The target is a hemerythrin-like domain-containing protein. The binding site consists of two helical stretches and the short loop between them, and the starting design is a 90-residue helical minibinder.

Target sequence: MNALLKELHAYHHEVATKITQIKELLERIRHGSAGADDCKLLFKQLEALHGDAERHHHENEELIRLALLTTDAPIHQRVMAIEQDHKAFTRIAGQLKMLEQSTQEARVIADTIEDFIKKYYDHMDAEENIFFPVADKWLSDTQWQEIKHQWHSETS

Starting binder: GAEEKFRTFSEEEKKQGLFYLYKALSDHIEDEELLDKFENILNAPPEAFDEFLRELISYLERTGNEEALRKLEEVVREHYEEVMRRRAAQ

A model of the two together, with the target as the first chain:
Amino acid sequence: MNALLKELHAYHHEVATKITQIKELLERIRHGSAGADDCKLLFKQLEALHGDAERHHHENEELIRLALLTTDAPIHQRVMAIEQDHKAFTRIAGQLKMLEQSTQEARVIADTIEDFIKKYYDHMDAEENIFFPVADKWLSDTQWQEIKHQWHSETS
Amino acid sequence: GAEEKFRTFSEEEKKQGLFYLYKALSDHIEDEELLDKFENILNAPPEAFDEFLRELISYLERTGNEEALRKLEEVVREHYEEVMRRRAAQ
């Protein structure tokens, strides 16, 4: 697998780890064992998930998607929808901000965030199982070098 | 209608309702200034909430978006019924 795709995969693993921690807080909220500090931490963790690293990750995936469209690769409809997913995630950030301010009951908070998590996992699953494999197969070494030249690398 | 039901809500119930409306309607709004106002309405004084709902309805009417108007009415009605059930259980 191309090294840039391995980098994207590693980011997805990091995100999945963060989501596991979010789900633990969500269980406390849903079962009435969460305090005000737990809710504050939950929304802080959700906000961190939508930071610059996420934006750069999506920009890098768009570099690959656009390059793939110039090939003869058979493109599944789910790959075509990846750009729309990224736009929807921007709107989800707004929804989460409003959710925090809306003073909702625990059930509504939990249901809303679980819906977001489901959409996010579906998106990553489509990338890992459909998009990355077709990109790895169909993009040339020359195309990968051009993508790498434009790549948004994050170092912490 | 929806405005009359919304006026009966407490401040907290209005905040909840505005969240439900944003979730249902944000994809139906192309006016970026209105979207920005919607995303920040809960930071405004509570007396602005009724006026904002009227502004949102007016926008959807002007743009002829009947689907979004039906969604708005449904969201407010469902929230109203939930509020009434909650009050009856107290």

Binder helices 2 and 3 gather Phe19, Tyr22 and Leu42 around target Met98. Polar contacts reach target Arg91 at one end of the site and Gln101, Thr103, Gln104 and Glu105 at the other.

All structures, and all gains, losses and neutral results, are computed estimates rather than measurements. Each trial is compared with its parent, the best design so far, and mutations carry forward only where stated.

## Trial 1: position 54

p.Arg54Glu leaves the modelled interaction about the same. Neither side chain at this helix 4 position makes steady contact with the target, which probably explains why charge reversal is tolerated.

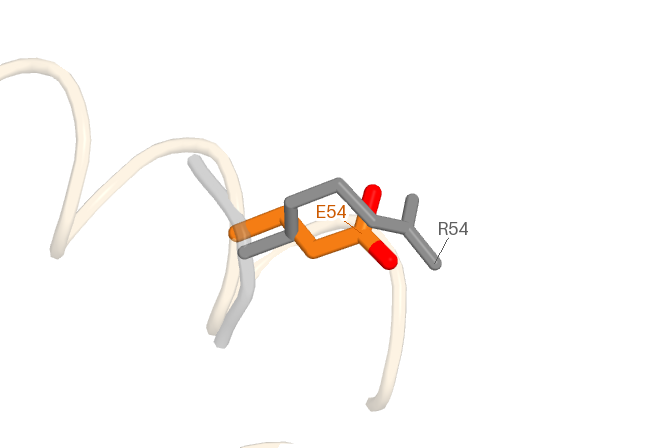
p.Arg54Glu, with the old side chain gray and the new one orange; target residues, blue in close-ups, are too distant to appear here. Throughout, dashed lines are the polar contacts of just the one model drawn; some don't hold up in repeat predictions, and the text doesn't count them.

## Trial 2: positions 15, 22 and 27

With p.Lys15Arg/p.Tyr22Leu/p.Asp27Asn, the modelled interface deteriorates sharply. In the parent's helix 2, Lys15 grazes target Gln101 and Ser102, Tyr22 lies against Gln95 and Met98, and Asp27 forms a salt bridge with Arg91. The variant cannot be placed reliably. Lost aromatic packing is a plausible cause, but no mutation is isolated.

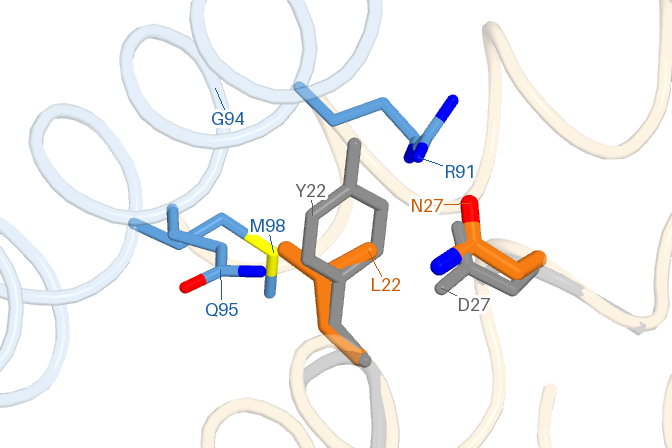
p.Tyr22Leu/p.Asp27Asn overlaid on the parent's pose, with target Arg91, Gln95 and Met98.

## Trial 3: position 20

The predicted effect of p.Tyr20Arg is neutral. Binder Tyr20 packs against target Gln104 and hydrogen-bonds to it, whereas arginine finds no lasting partner. The bond from binder Glu12 to target Thr103 also disappears, so these loop contacts seem dispensable.

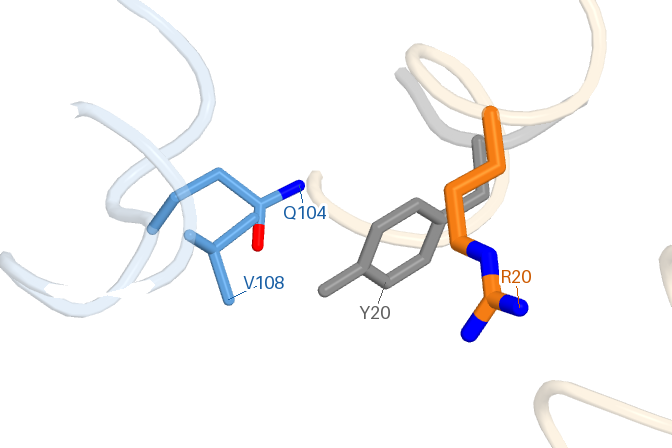
p.Tyr20Arg beside target Gln104 and Val108.

## Trial 4: positions 18, 22 and 39

p.Leu18Phe/p.Tyr22Val/p.Glu39Ala is expected to reduce affinity greatly. The parent's Leu18 and Glu39 only brush target Met98, while Tyr22 rests against it, and the variant has no dependable binding geometry. Valine lacks the ring's reach and suits helices less well, although the other mutations may contribute.

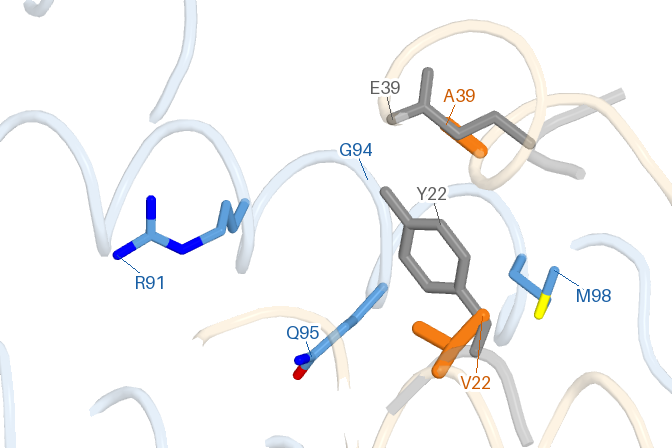
p.Tyr22Val/p.Glu39Ala near target Arg91, Gly94, Gln95 and Met98.

## Trial 5: positions 12, 19 and 23

The modelled interaction gets much weaker with p.Glu12Ser/p.Phe19Leu/p.Lys23Thr. In the parent, Glu12 hydrogen-bonds to target Thr103, Phe19 covers Met98, Leu99 and Ser102, and Lys23 skims Gln95 and Thr112. No convincing complex remains, perhaps because three smaller side chains leave helix 2 fitting poorly.

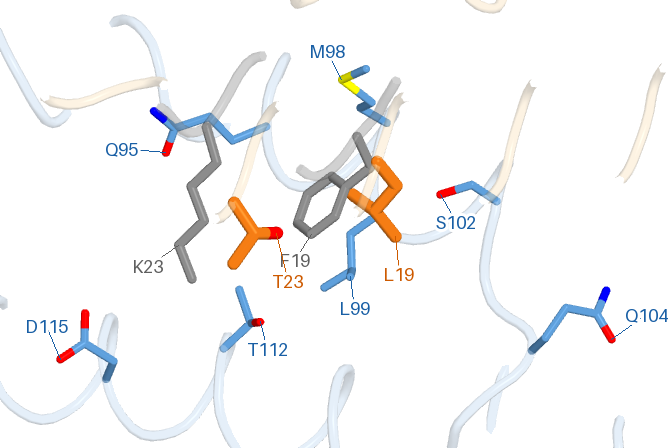
p.Phe19Leu/p.Lys23Thr facing target Gln95, Met98, Leu99 and Thr112.

## Trial 6: position 27

p.Asp27Glu makes little difference to predicted affinity. The longer side chain keeps its charge, but the salt bridge to target Arg91 fades to a marginal contact. Binder Arg86 also loses its bridge to target Glu105, suggesting that neither pair is essential.

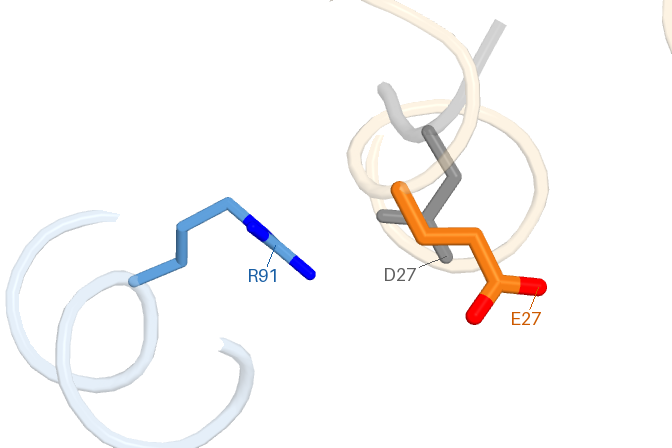
p.Asp27Glu next to target Arg91.

## Trial 7: position 3

After p.Glu3Ile, the modelled interface is essentially unchanged. This helix 1 position has no persistent target contact, whether charged or hydrophobic.

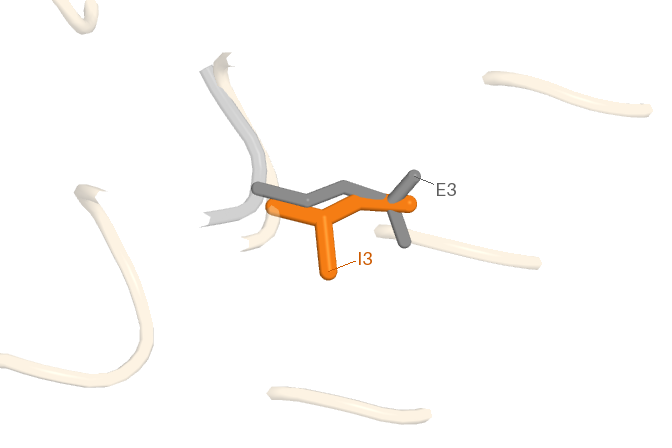
p.Glu3Ile, with no target residue near enough to draw.

## Trial 8: position 86

p.Arg86Leu is expected to hurt. Leucine cannot form the salt bridge from helix 5 to target Glu105, and the binder's placement becomes uncertain. Trial 6 loses that bridge without penalty, however, so this contact alone does not explain the result.

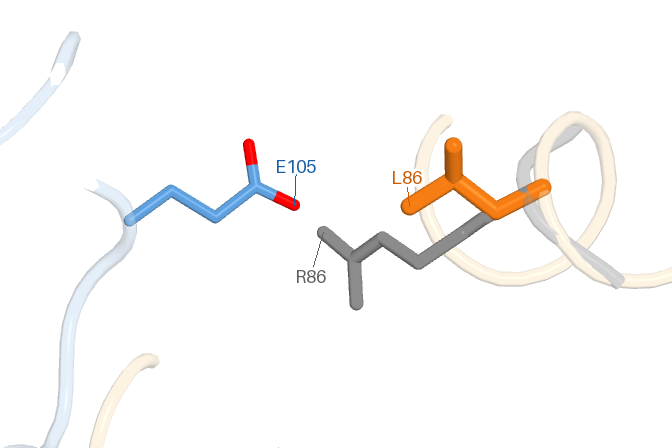
p.Arg86Leu overlaid on the parent's pose, with target Glu105.

## Trial 9: position 19

For p.Phe19Ser, the predicted effect is negative. A small polar side chain replaces the ring lying over target Met98, Leu99 and Ser102, and no reliable pose emerges. This largely nonpolar patch probably needs a bulky hydrophobic partner, which also fits trial 5.

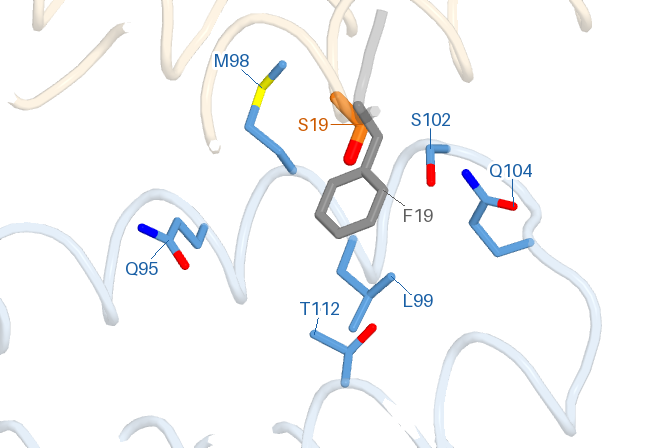
p.Phe19Ser opposite target Met98, Leu99 and Ser102.

## Trial 10: positions 15, 40 and 86

p.Lys15Tyr/p.Asn40Asp/p.Arg86Asn makes the modelled interaction far weaker. The parent's Lys15 lightly touches target Gln101 and Ser102, Asn40 just reaches Lys97, and Arg86 pairs with Glu105. The variant's pose is unresolved. Replacing Arg86 again accompanies a loss, but its share cannot be separated.

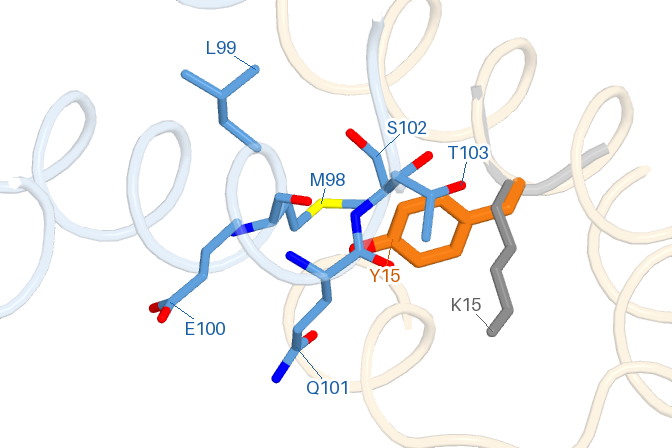
p.Lys15Tyr overlaid on the parent's pose, near target Gln101, Ser102 and Thr103.

## Trial 11: position 12

p.Glu12His is expected to reduce affinity. Binder Glu12 sits against target Thr103 and hydrogen-bonds to it, while histidine leaves the docking uncertain. Since trial 3 tolerates losing that bond, the ring's shape or the missing charge may matter more.

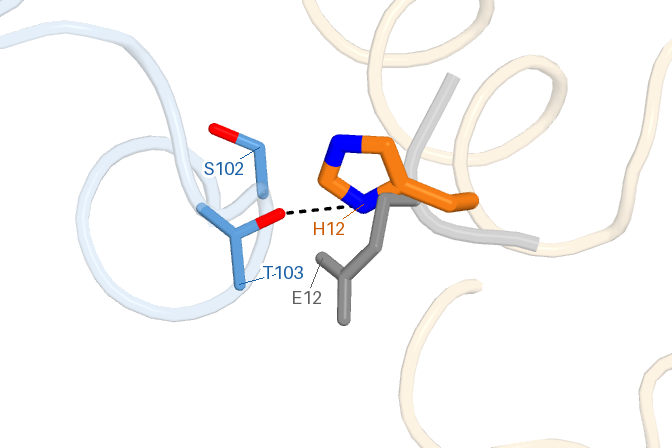
p.Glu12His beside target Ser102 and Thr103.

## Trial 12: positions 3, 27 and 38

With p.Glu3Met/p.Asp27Glu/p.Phe38His, the modelled interface improves, and this variant becomes the parent. On helix 3, His38 packs against target Met98, which Phe38 only grazes. Met3 makes no steady contact, and Glu27 gives up the bridge to target Arg91. Earlier neutral results at positions 3 and 27 point toward His38, but it is never tested alone.

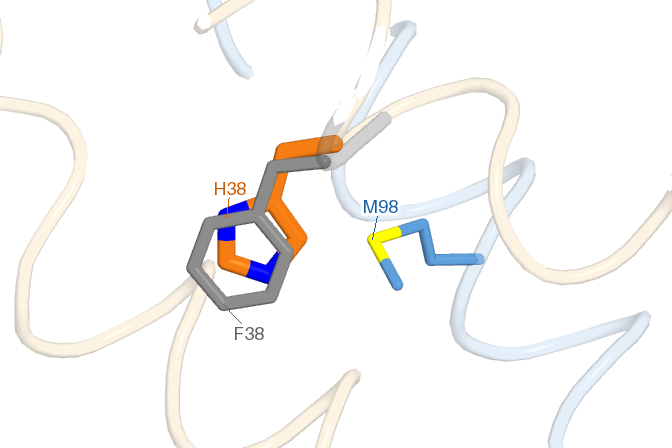
p.Phe38His next to target Met98.

## Trial 13: position 18

The predicted effect of p.Leu18Asp is strongly negative. Binder Leu18 has only slight contact with target Met98, yet the variant yields no trustworthy pose. Burying a charge is costly, so aspartate may disturb the nonpolar interface or the binder's own packing.

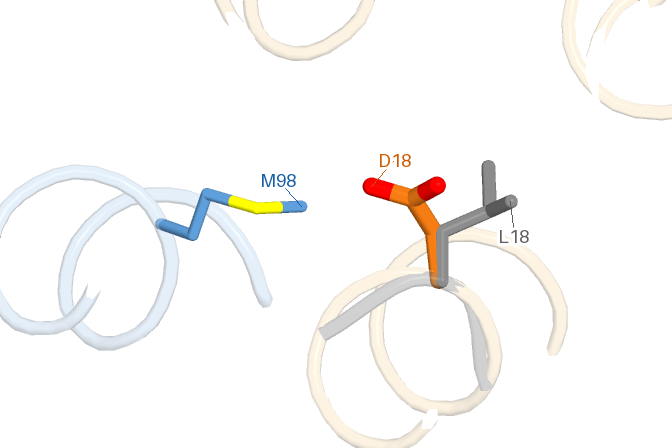
p.Leu18Asp overlaid on the parent's pose, with target Met98.

## Trial 14: position 43

p.Asn43Asp is expected to enhance affinity and is carried forward. Aspartate keeps the hydrogen bond from helix 3 to target Gln101 and adds a salt bridge to Lys97. Gaining a complementary charge with almost the same shape probably outweighs the lost packing between binder Phe19 and target Ser102.

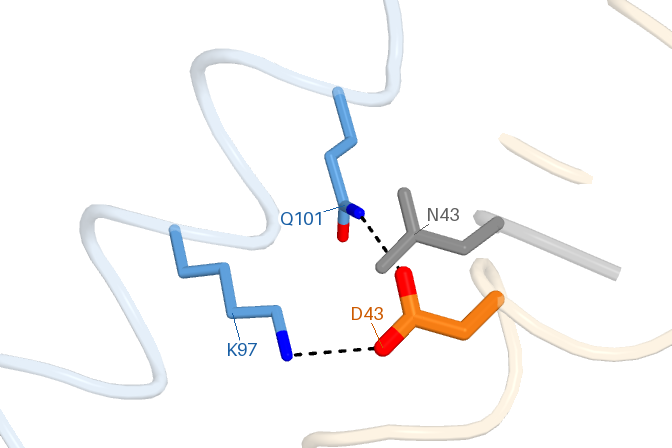
p.Asn43Asp with target Lys97 and Gln101.

## Trial 15: position 41

p.Ile41Thr is expected to hurt considerably. Binder Ile41 scarcely meets target Met98, so direct contact does little to explain why the variant lacks a credible pose. The smaller, more polar threonine may undermine the packing that supports helix 3.

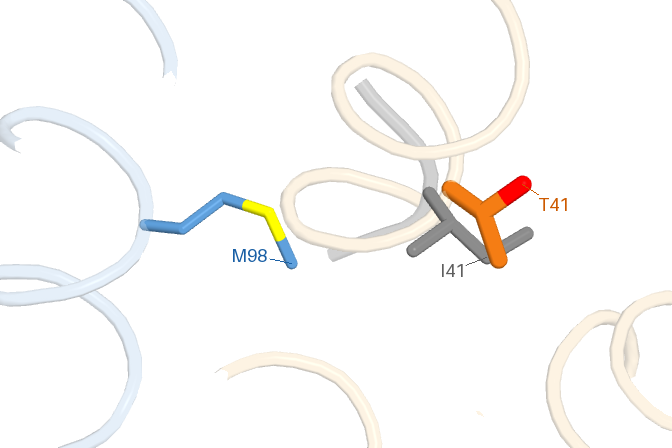
p.Ile41Thr overlaid on the parent's pose, with target Met98.

## Trial 16: positions 36, 42 and 43

With p.Asp36Ala/p.Leu42Ile/p.Asp43Ala, the modelled interaction gets much weaker. Ile42 retains leucine's contacts with target Met98, Gln101 and Ser102. The alanines, however, remove Asp36's bridge to target Arg91 and Asp43's bonds to Lys97 and Gln101.

Binder Glu39 also loses its Arg91 bridge, and Lys15 and Tyr20 lose packing against the target loop. New backbone hydrogen bonds from binder Ser26 and Ile29 to Arg91 do not compensate. Lost charge pairing is a likely cause, though the mutations are not separated.

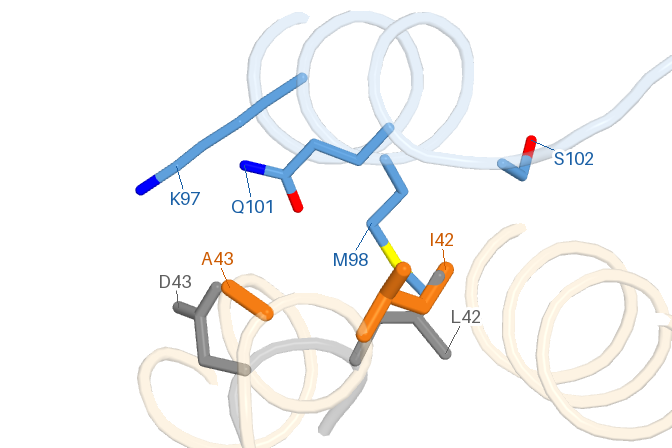
p.Leu42Ile/p.Asp43Ala facing target Lys97, Met98, Gln101 and Ser102.

## Trial 17: position 39

p.Glu39Ser has a positive predicted effect and is kept. Serine stays against target Gly94 but gives up glutamate's packing and salt bridge with Arg91. Binder Asp36 loses its Arg91 bridge too, and Gln16 no longer rests on target Gln104.

In exchange, binder Tyr22 hydrogen-bonds to the Arg91 backbone, while Ser26 gains packing and a backbone hydrogen bond with that arginine. The shorter side chain may let helix 2 settle against this end of the site.

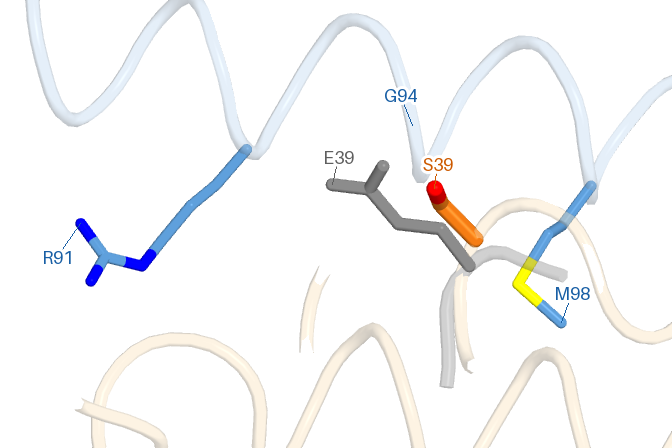
p.Glu39Ser near target Arg91, Gly94 and Met98.

## The resulting design

The best design overall comes from trial 17 and carries p.Glu3Met/p.Asp27Glu/p.Phe38His/p.Glu39Ser/p.Asn43Asp. Its modelled interaction is much stronger than the starting design's, and its interface is predicted with confidence.

Final binder: GAMEKFRTFSEEEKKQGLFYLYKALSEHIEDEELLDKHSNILDAPPEAFDEFLRELISYLERTGNEEALRKLEEVVREHYEEVMRRRAAQ

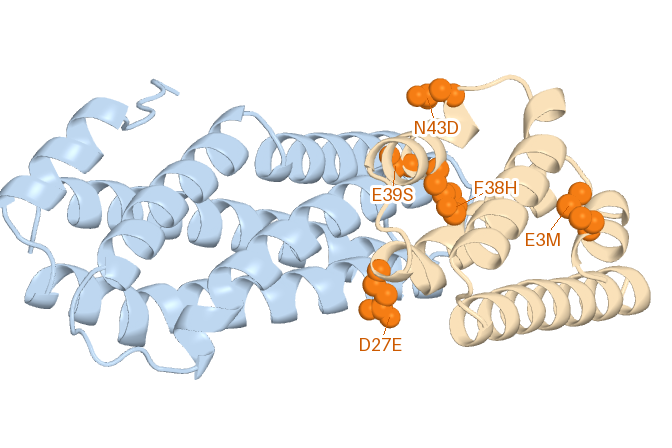
The final complex, with the target pale blue, the binder pale orange and side chains that differ from the start as orange spheres.

## What this target wants

The predictions favor enclosing target Met98 with binder helices 2 and 3, using aromatic rings at 19 and 22, an aliphatic side chain at 42 and, less certainly, histidine at 38. Hydrophobic Leu18 and Ile41 appear to support this arrangement despite little direct contact.

Around that center, they favor aspartate at 43 for target Lys97 and Gln101, and a small serine at 39 opposite Gly94. Target Arg91 can be held by packing and backbone hydrogen bonds involving binder Tyr22, Ser26 and Ile29, without a salt bridge. Polar groups on binder Glu12, Gln16 and Tyr20 meet the target loop, although position 20 also accepts arginine.

The models argue against shrinking Phe19, making positions 18 or 41 polar, or introducing histidine at 12 or leucine at 86. Combined mutations also suggest caution about removing the Tyr22 ring or the Asp43 charge.